Q: What is the target?

A: It is a deazaflavin-dependent nitroreductase from Actinomycetota, or possibly one domain of it. Every structure and binding outcome discussed here is computed, not measured.

Q: The target sequence is: MMGPMTLSDTVAEIGAWGLENGHRALLALTGGRFPKRLLGMQTLELHTIGRTSGQRRNTMLTAPLYSKDRVVVVASKGGHSDHPDWYKNLTANPDVEITVDDVTTPWTARPATPEEKAALWPQIVKTYSGYDGYQKRTDRDIPVVICTPR

The starting design, a 67-residue minibinder, is: QEEEEAFLAKYMPPLAKFRRAARNDDVAGFKAMSLEEKLEALFNANEMLDDEGIEQIIDLNRRAKAQ

Where do they meet?

A: The site includes the target's helical stretches around Asn21 to Leu29 and Gly130 to Arg137, plus loops carrying Trp17, Leu38, Leu39, Ser76 to Gly78 and Tyr128. The binder faces it mainly with helices 1, 4 and 5.

Q: Where does the Lys10Glu/Met12Phe mutant stand relative to the starting design?

A: Ahead in predicted binding, so it becomes the current lead. In the binder's loop, Met12 rests on target Tyr134, while Phe12 also covers Gly130 and Gly133. Glycines leave a helix surface open, which plausibly suits a flat ring. Position 10 in helix 1 has no lasting contact either way, and binder Glu4 loses its salt bridge to target Arg137. Neither mutation is tested alone.

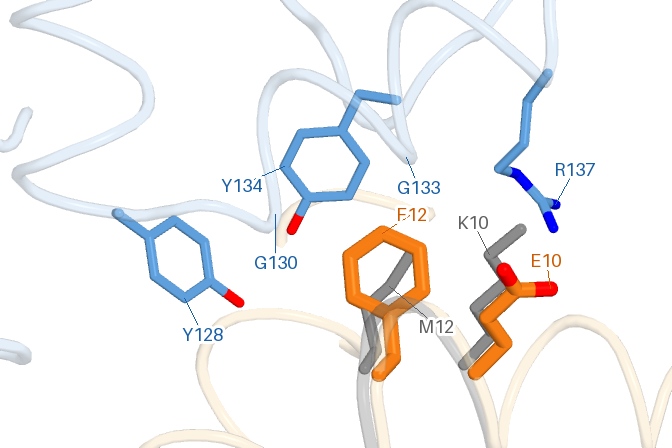
Met12Phe and Lys10Glu are shown with target Gly130, Gly133 and Tyr134, with old side chains gray, new ones orange and target residues blue. The close-ups each come from a single predicted structure, whose polar contacts are dashed; a bond that most other predictions lack is treated as absent in the text.

Q: In which direction does Phe43Asn/Asn46Asp/Ile54Lys push binding?

A: Sharply downward in the prediction, with no reliable pose. In the lead's helix 4, Phe43 lies against target Leu38, Leu39, Tyr128 and Tyr134, and Asn46 hydrogen-bonds to the target's Trp17 backbone. Ile54 in helix 5 meets target Asn21 and Gly22. Polar and charged replacements probably make these surfaces costly to bury.

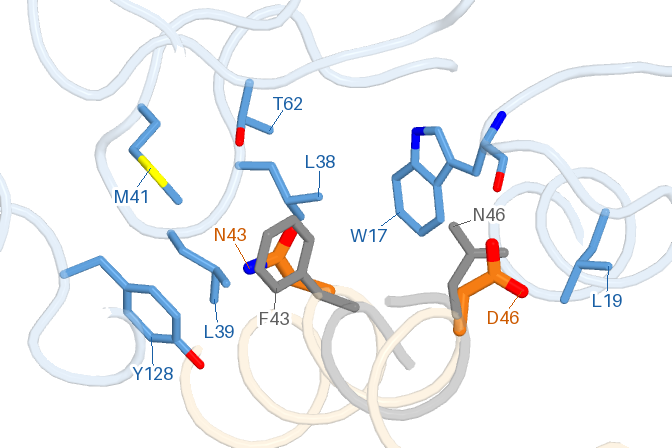
Phe43Asn and Asn46Asp are overlaid on the earlier pose, with target Trp17, Leu38, Leu39 and Tyr128.

Q: What is the impact of Glu40Lys/Phe43Val/Leu49Asn on binding strength?

A: Predicted strength falls greatly. Lys40 in helix 4 lacks the glutamate's hydrogen bond to target Tyr128. Val43 keeps target Leu38 and Leu39 but no longer reaches Tyr128 or Tyr134, suggesting that hydrophobicity alone is insufficient. Asn49 gives up the binder loop's faint contact with target Leu19 and Lys77.

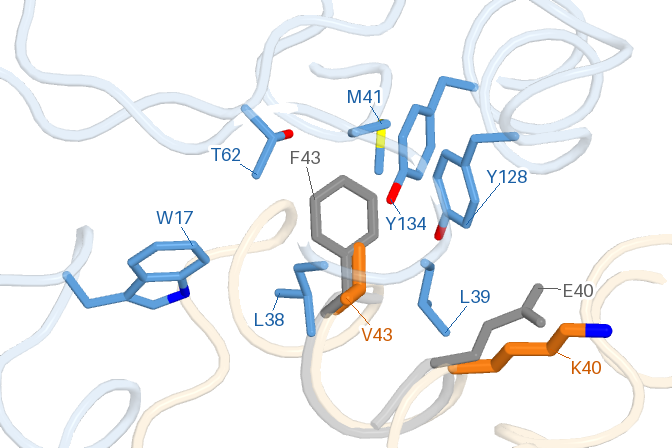
Phe43Val and Glu40Lys are shown with target Leu38, Leu39, Tyr128 and Tyr134.

Q: Where does Phe43Tyr/Met48Pro stand against the current lead?

A: Far behind in modelled binding, and the pose shifts. Tyr43 hydrogen-bonds to target Thr62 but leaves Tyr128 and Tyr134. Pro48 loses the methionine's packing against target Gly78, Tyr134 and Arg137. The hydroxyl's need for a partner, or proline distorting the end of helix 4, could drive the movement.

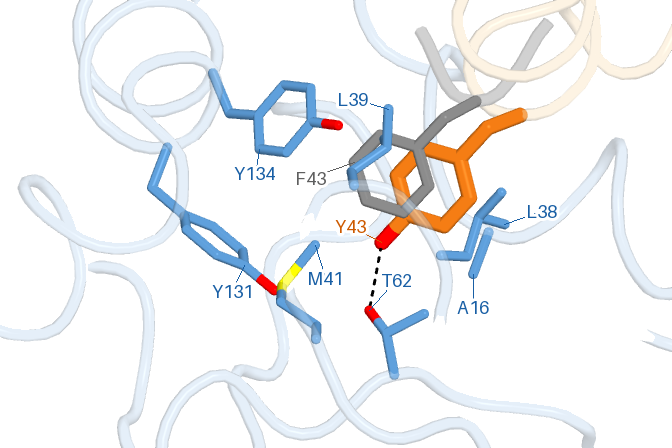
Phe43Tyr is shown with target Ala16, Leu38, Leu39 and Thr62.

Q: Which way does Phe7Gln/Phe12Met/Glu47Lys move binding?

A: Steeply downward, as computed, leaving no trustworthy pose. The lead's Glu47, in helix 4, hydrogen-bonds to target Ser76 and the Gly78 backbone, and a lysine side chain cannot accept such bonds. The mutant also removes the Phe12 ring and that of Phe7, which joins helix 1 to target Gly133, Lys136 and Arg137. Any of these losses could contribute.

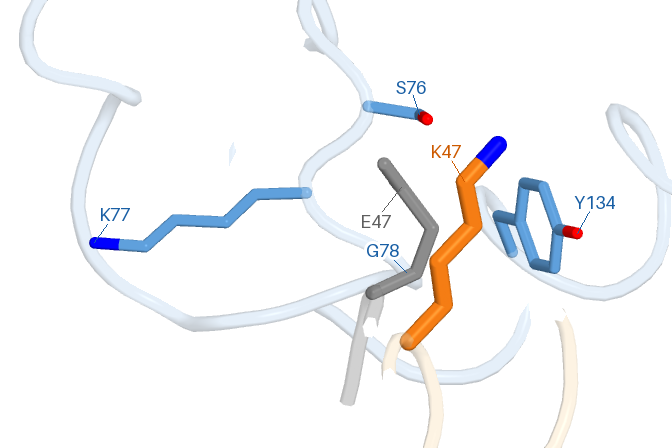
Glu47Lys is shown with target Ser76, Lys77, Gly78 and Tyr134.

Q: How does Phe7Asp/Phe12Trp/Glu40Leu affect binding strength?

A: It is predicted to drop greatly. Trp12 reaches more of the target and hydrogen-bonds to its Tyr128, but Asp7 disengages and Leu40 loses the glutamate's bond to that same tyrosine. Binder Asn44 also loses its bond to target Tyr134. Whatever the larger ring offers seems outweighed.

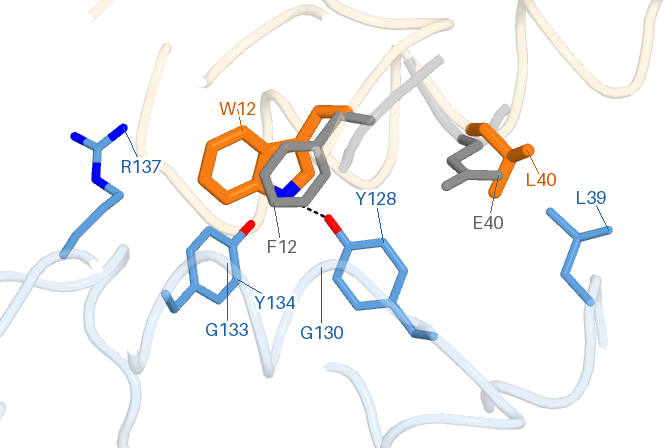
Phe12Trp and Glu40Leu are shown with target Leu39, Tyr128 and Tyr134.

Q: How does Tyr11Phe/Ile58Arg compare with the current lead?

A: It is predicted to trail badly, and its placement is uncertain. The lead's Tyr11, in helix 1, leans on target Gly133 and Lys136, while Ile58 in helix 5 meets target Asn21, Arg24 and Ala25. The new arginine may be repelled by target Arg24, though losing the tyrosine hydroxyl could matter too.

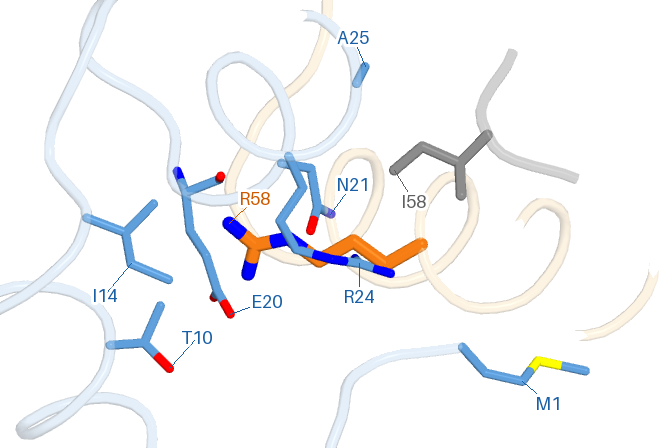
Ile58Arg is overlaid on the earlier pose, with target Asn21, Arg24 and Ala25.

Q: In which direction does Glu40Gln/Asn44His take binding?

A: Far downward in the prediction, without a convincing pose. In the lead's helix 4, Glu40 hydrogen-bonds to target Tyr128, and Asn44 to target Tyr128 and Tyr134. Both replacements are polar, so these tyrosines may require a particular charge or geometry.

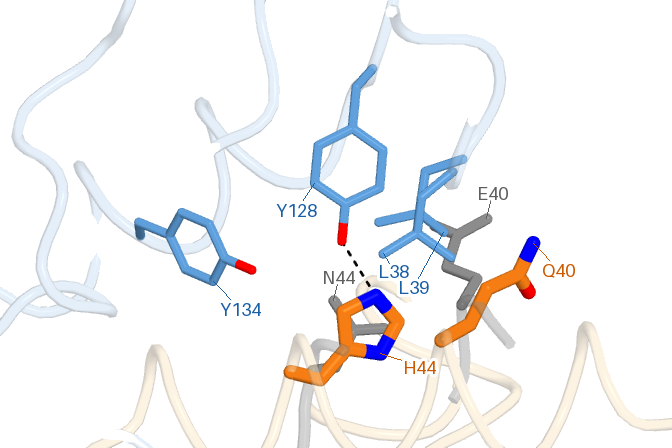
Asn44His and Glu40Gln are shown with target Leu39, Tyr128 and Tyr134.

Q: What does Glu40His/Glu47Met/Ile57Thr do to binding strength?

A: Computed strength decreases greatly, and no dependable pose emerges. The binder loses the carboxylates facing target Tyr128 and Ser76, and threonine offers less hydrophobic surface where Ile57, in helix 5, meets target Leu29. Lost hydrogen bonds are a plausible cause, but the effects cannot be separated.

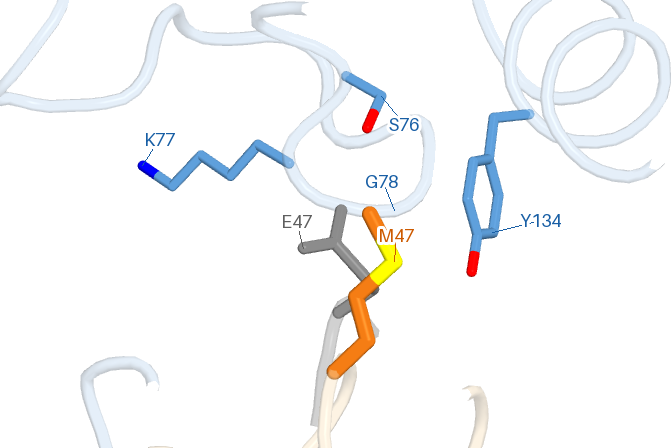
Glu47Met is overlaid on the earlier pose, with target Ser76, Gly78 and Tyr134.

Q: Where does Ala45Leu/Ile58Met stand?

A: Ahead in predicted binding, and both mutations join the current lead. Leu45 in helix 4 has no persistent target contact, and Met58 meets target Asn21, Arg24 and Ala25 just as isoleucine does, so their own contacts do not explain the gain. A subtle repositioning might: binder Asn46 gains a hydrogen bond to the backbone of target Leu19, binder Leu49 settles against that leucine, and binder Asp51 replaces Glu55 in bonding to target Asn21.

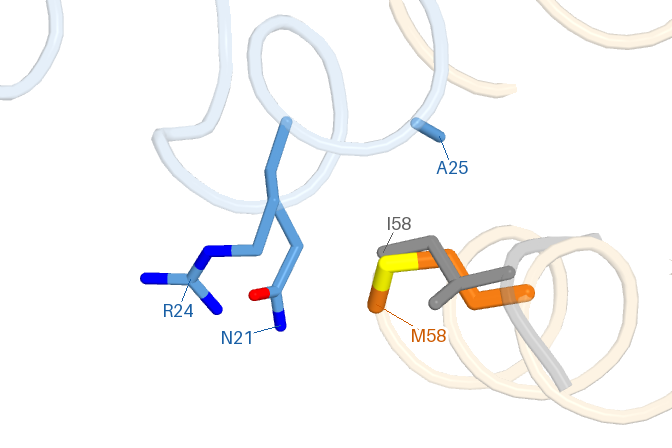
Ile58Met is shown with target Asn21, Arg24 and Ala25.

Q: Which way does Asn44Ile/Asn61His push binding?

A: Downward, as modelled. His61 in helix 5 keeps target Leu29 and adds a hydrogen bond to the target's Ala28 backbone. Ile44 touches target Leu39 but cannot hydrogen-bond to Tyr128 or Tyr134, and binder Glu40 and Phe43 also let go of target Tyr128. The network around the tyrosines appears worth more than the new bond.

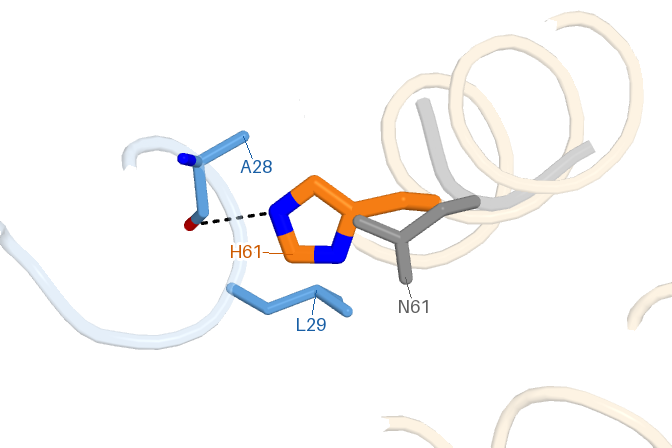
Asn61His is shown with target Ala28 and Leu29.

Q: What is the impact of Phe7Glu/Asn46Arg?

A: Predicted binding weakens. Arg46 trades the asparagine's bonds to the backbone of target Trp17 and Leu19 for a salt bridge with target Glu20 and hydrogen bonds to Thr59 and Met60. Glu7 loses the ring's packing on target Gly133, Lys136 and Arg137. The new polar contacts apparently do not repay these losses.

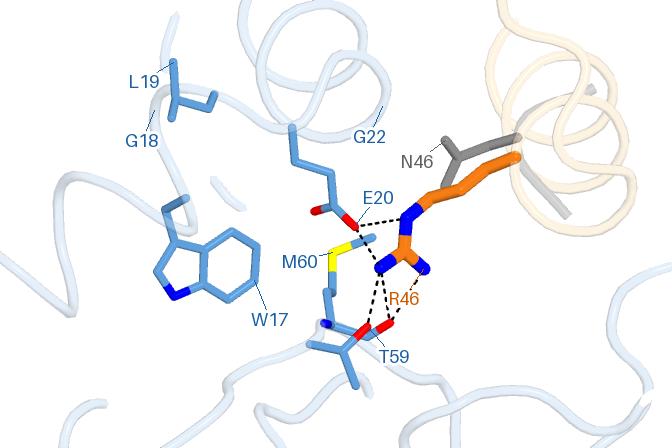
Asn46Arg is shown with target Trp17, Leu19, Glu20, Thr59 and Met60.

Q: Where does Glu40Arg/Phe43Lys place against the current lead?

A: Far behind in the prediction, with no credible pose. The lead's Phe43 nestles among target Trp17, Leu38, Leu39, Thr62, Tyr128 and Tyr134, a largely nonpolar setting where lysine's charge is probably costly. Arg40 also reverses the charge of a hydrogen-bond partner for target Tyr128.

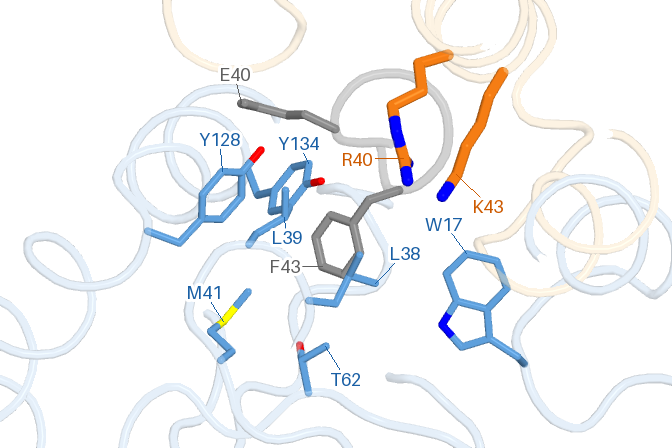
Phe43Lys and Glu40Arg are overlaid on the earlier pose, with target Leu38, Leu39, Tyr128 and Tyr134.

Q: In which direction does Tyr11Leu/Leu49Tyr move binding?

A: Downward, by prediction. Leu11 keeps target Gly133 and Lys136 but loses Asp132, while Tyr49 keeps target Leu19 and swaps His80 for Lys77. Binder Asn46 and Met48 lose hydrogen bonds to target Trp17 and His80, respectively, perhaps because the bulkier loop residue displaces its neighbours.

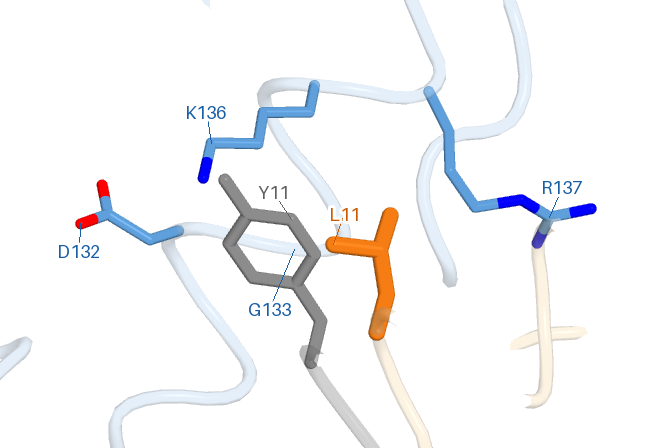
Tyr11Leu is shown with target Asp132, Gly133 and Lys136.

Q: How does Ala28Ser/Asp50Leu/Ile57Leu affect binding strength?

A: Predicted strength increases, making this mutant the current lead. Binder position 28, in helix 3, has no stable target contact before or after. Loop position 50 only grazes target Leu19 in either form. Leu57 brushes target Leu29, where isoleucine also brushes Ala25, and binder Asn61 loses its contact with that leucine. These contacts do not explain the improvement.

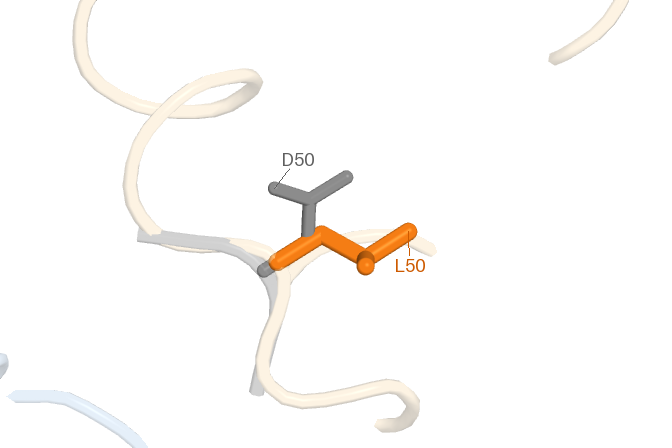
Asp50Leu is shown with no target residue close enough to draw.

Q: Where does Phe7Thr/Phe12Gln stand relative to the current lead?

A: Far behind in computed binding. Thr7 no longer engages target Gly133, Lys136 or Arg137, and Gln12 keeps target Tyr134 but uncovers Gly130 and Gly133. Binder Leu42 and Asn46 also lose target Trp17. This fits the idea that the target's glycine-bearing helix prefers broad rings.

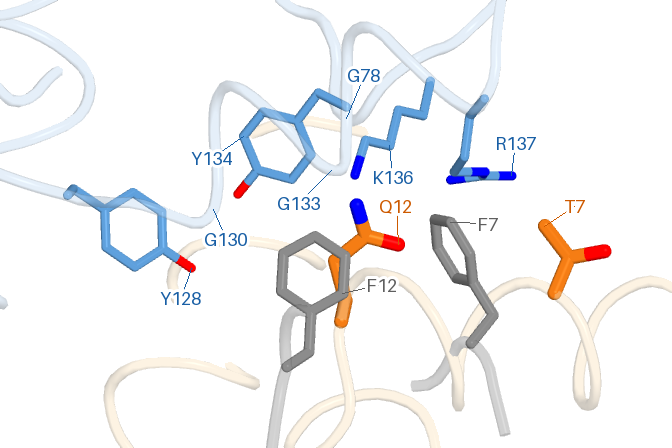
Phe12Gln and Phe7Thr are shown with target Gly130, Gly133, Tyr134, Lys136 and Arg137.

Q: Which design is best overall?

A: The one carrying Lys10Glu/Met12Phe/Ala28Ser/Ala45Leu/Asp50Leu/Ile57Leu/Ile58Met. It is predicted to bind far better than the start, with a confidently modelled interface.

Its sequence is: QEEEEAFLAEYFPPLAKFRRAARNDDVSGFKAMSLEEKLEALFNLNEMLLDEGIEQLMDLNRRAKAQ

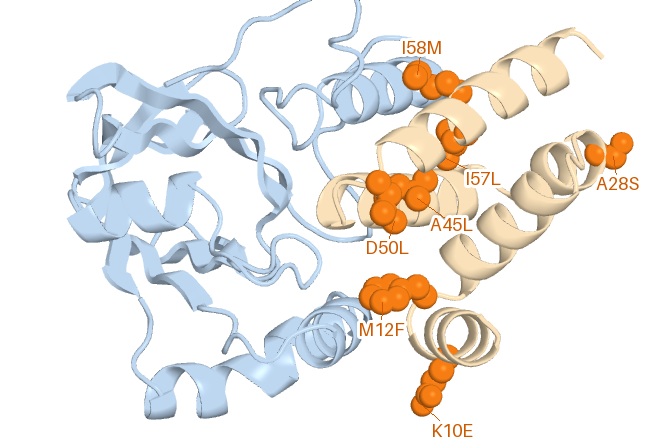
The final complex shows the target in pale blue and the binder in pale orange, with side chains that differ from the start as orange spheres.

Q: What does this target want from a binder?

A: The predictions favor aromatic rings at binder positions 7, 11 and 12, covering the target helix around Gly133. On binder helix 4, they favor Phe43 among the target's leucines and tyrosines, Glu40 and Asn44 bonding to those tyrosines, Asn46 bonding to the backbone of target Trp17 and Leu19, and Glu47 engaging target Ser76 and Gly78. Binder Leu35, Leu39 and Leu42, never varied, cover target Leu29, while nonpolar side chains at binder positions 54 and 58 lie along the same target helix.

They disfavor small or polar replacements for the binder's phenylalanines, positive charge at 40, 43, 46, 47, 54 or 58, and trading the central hydrogen bonds for new contacts elsewhere. Because every mutant combines mutations, each single-position preference remains an inference.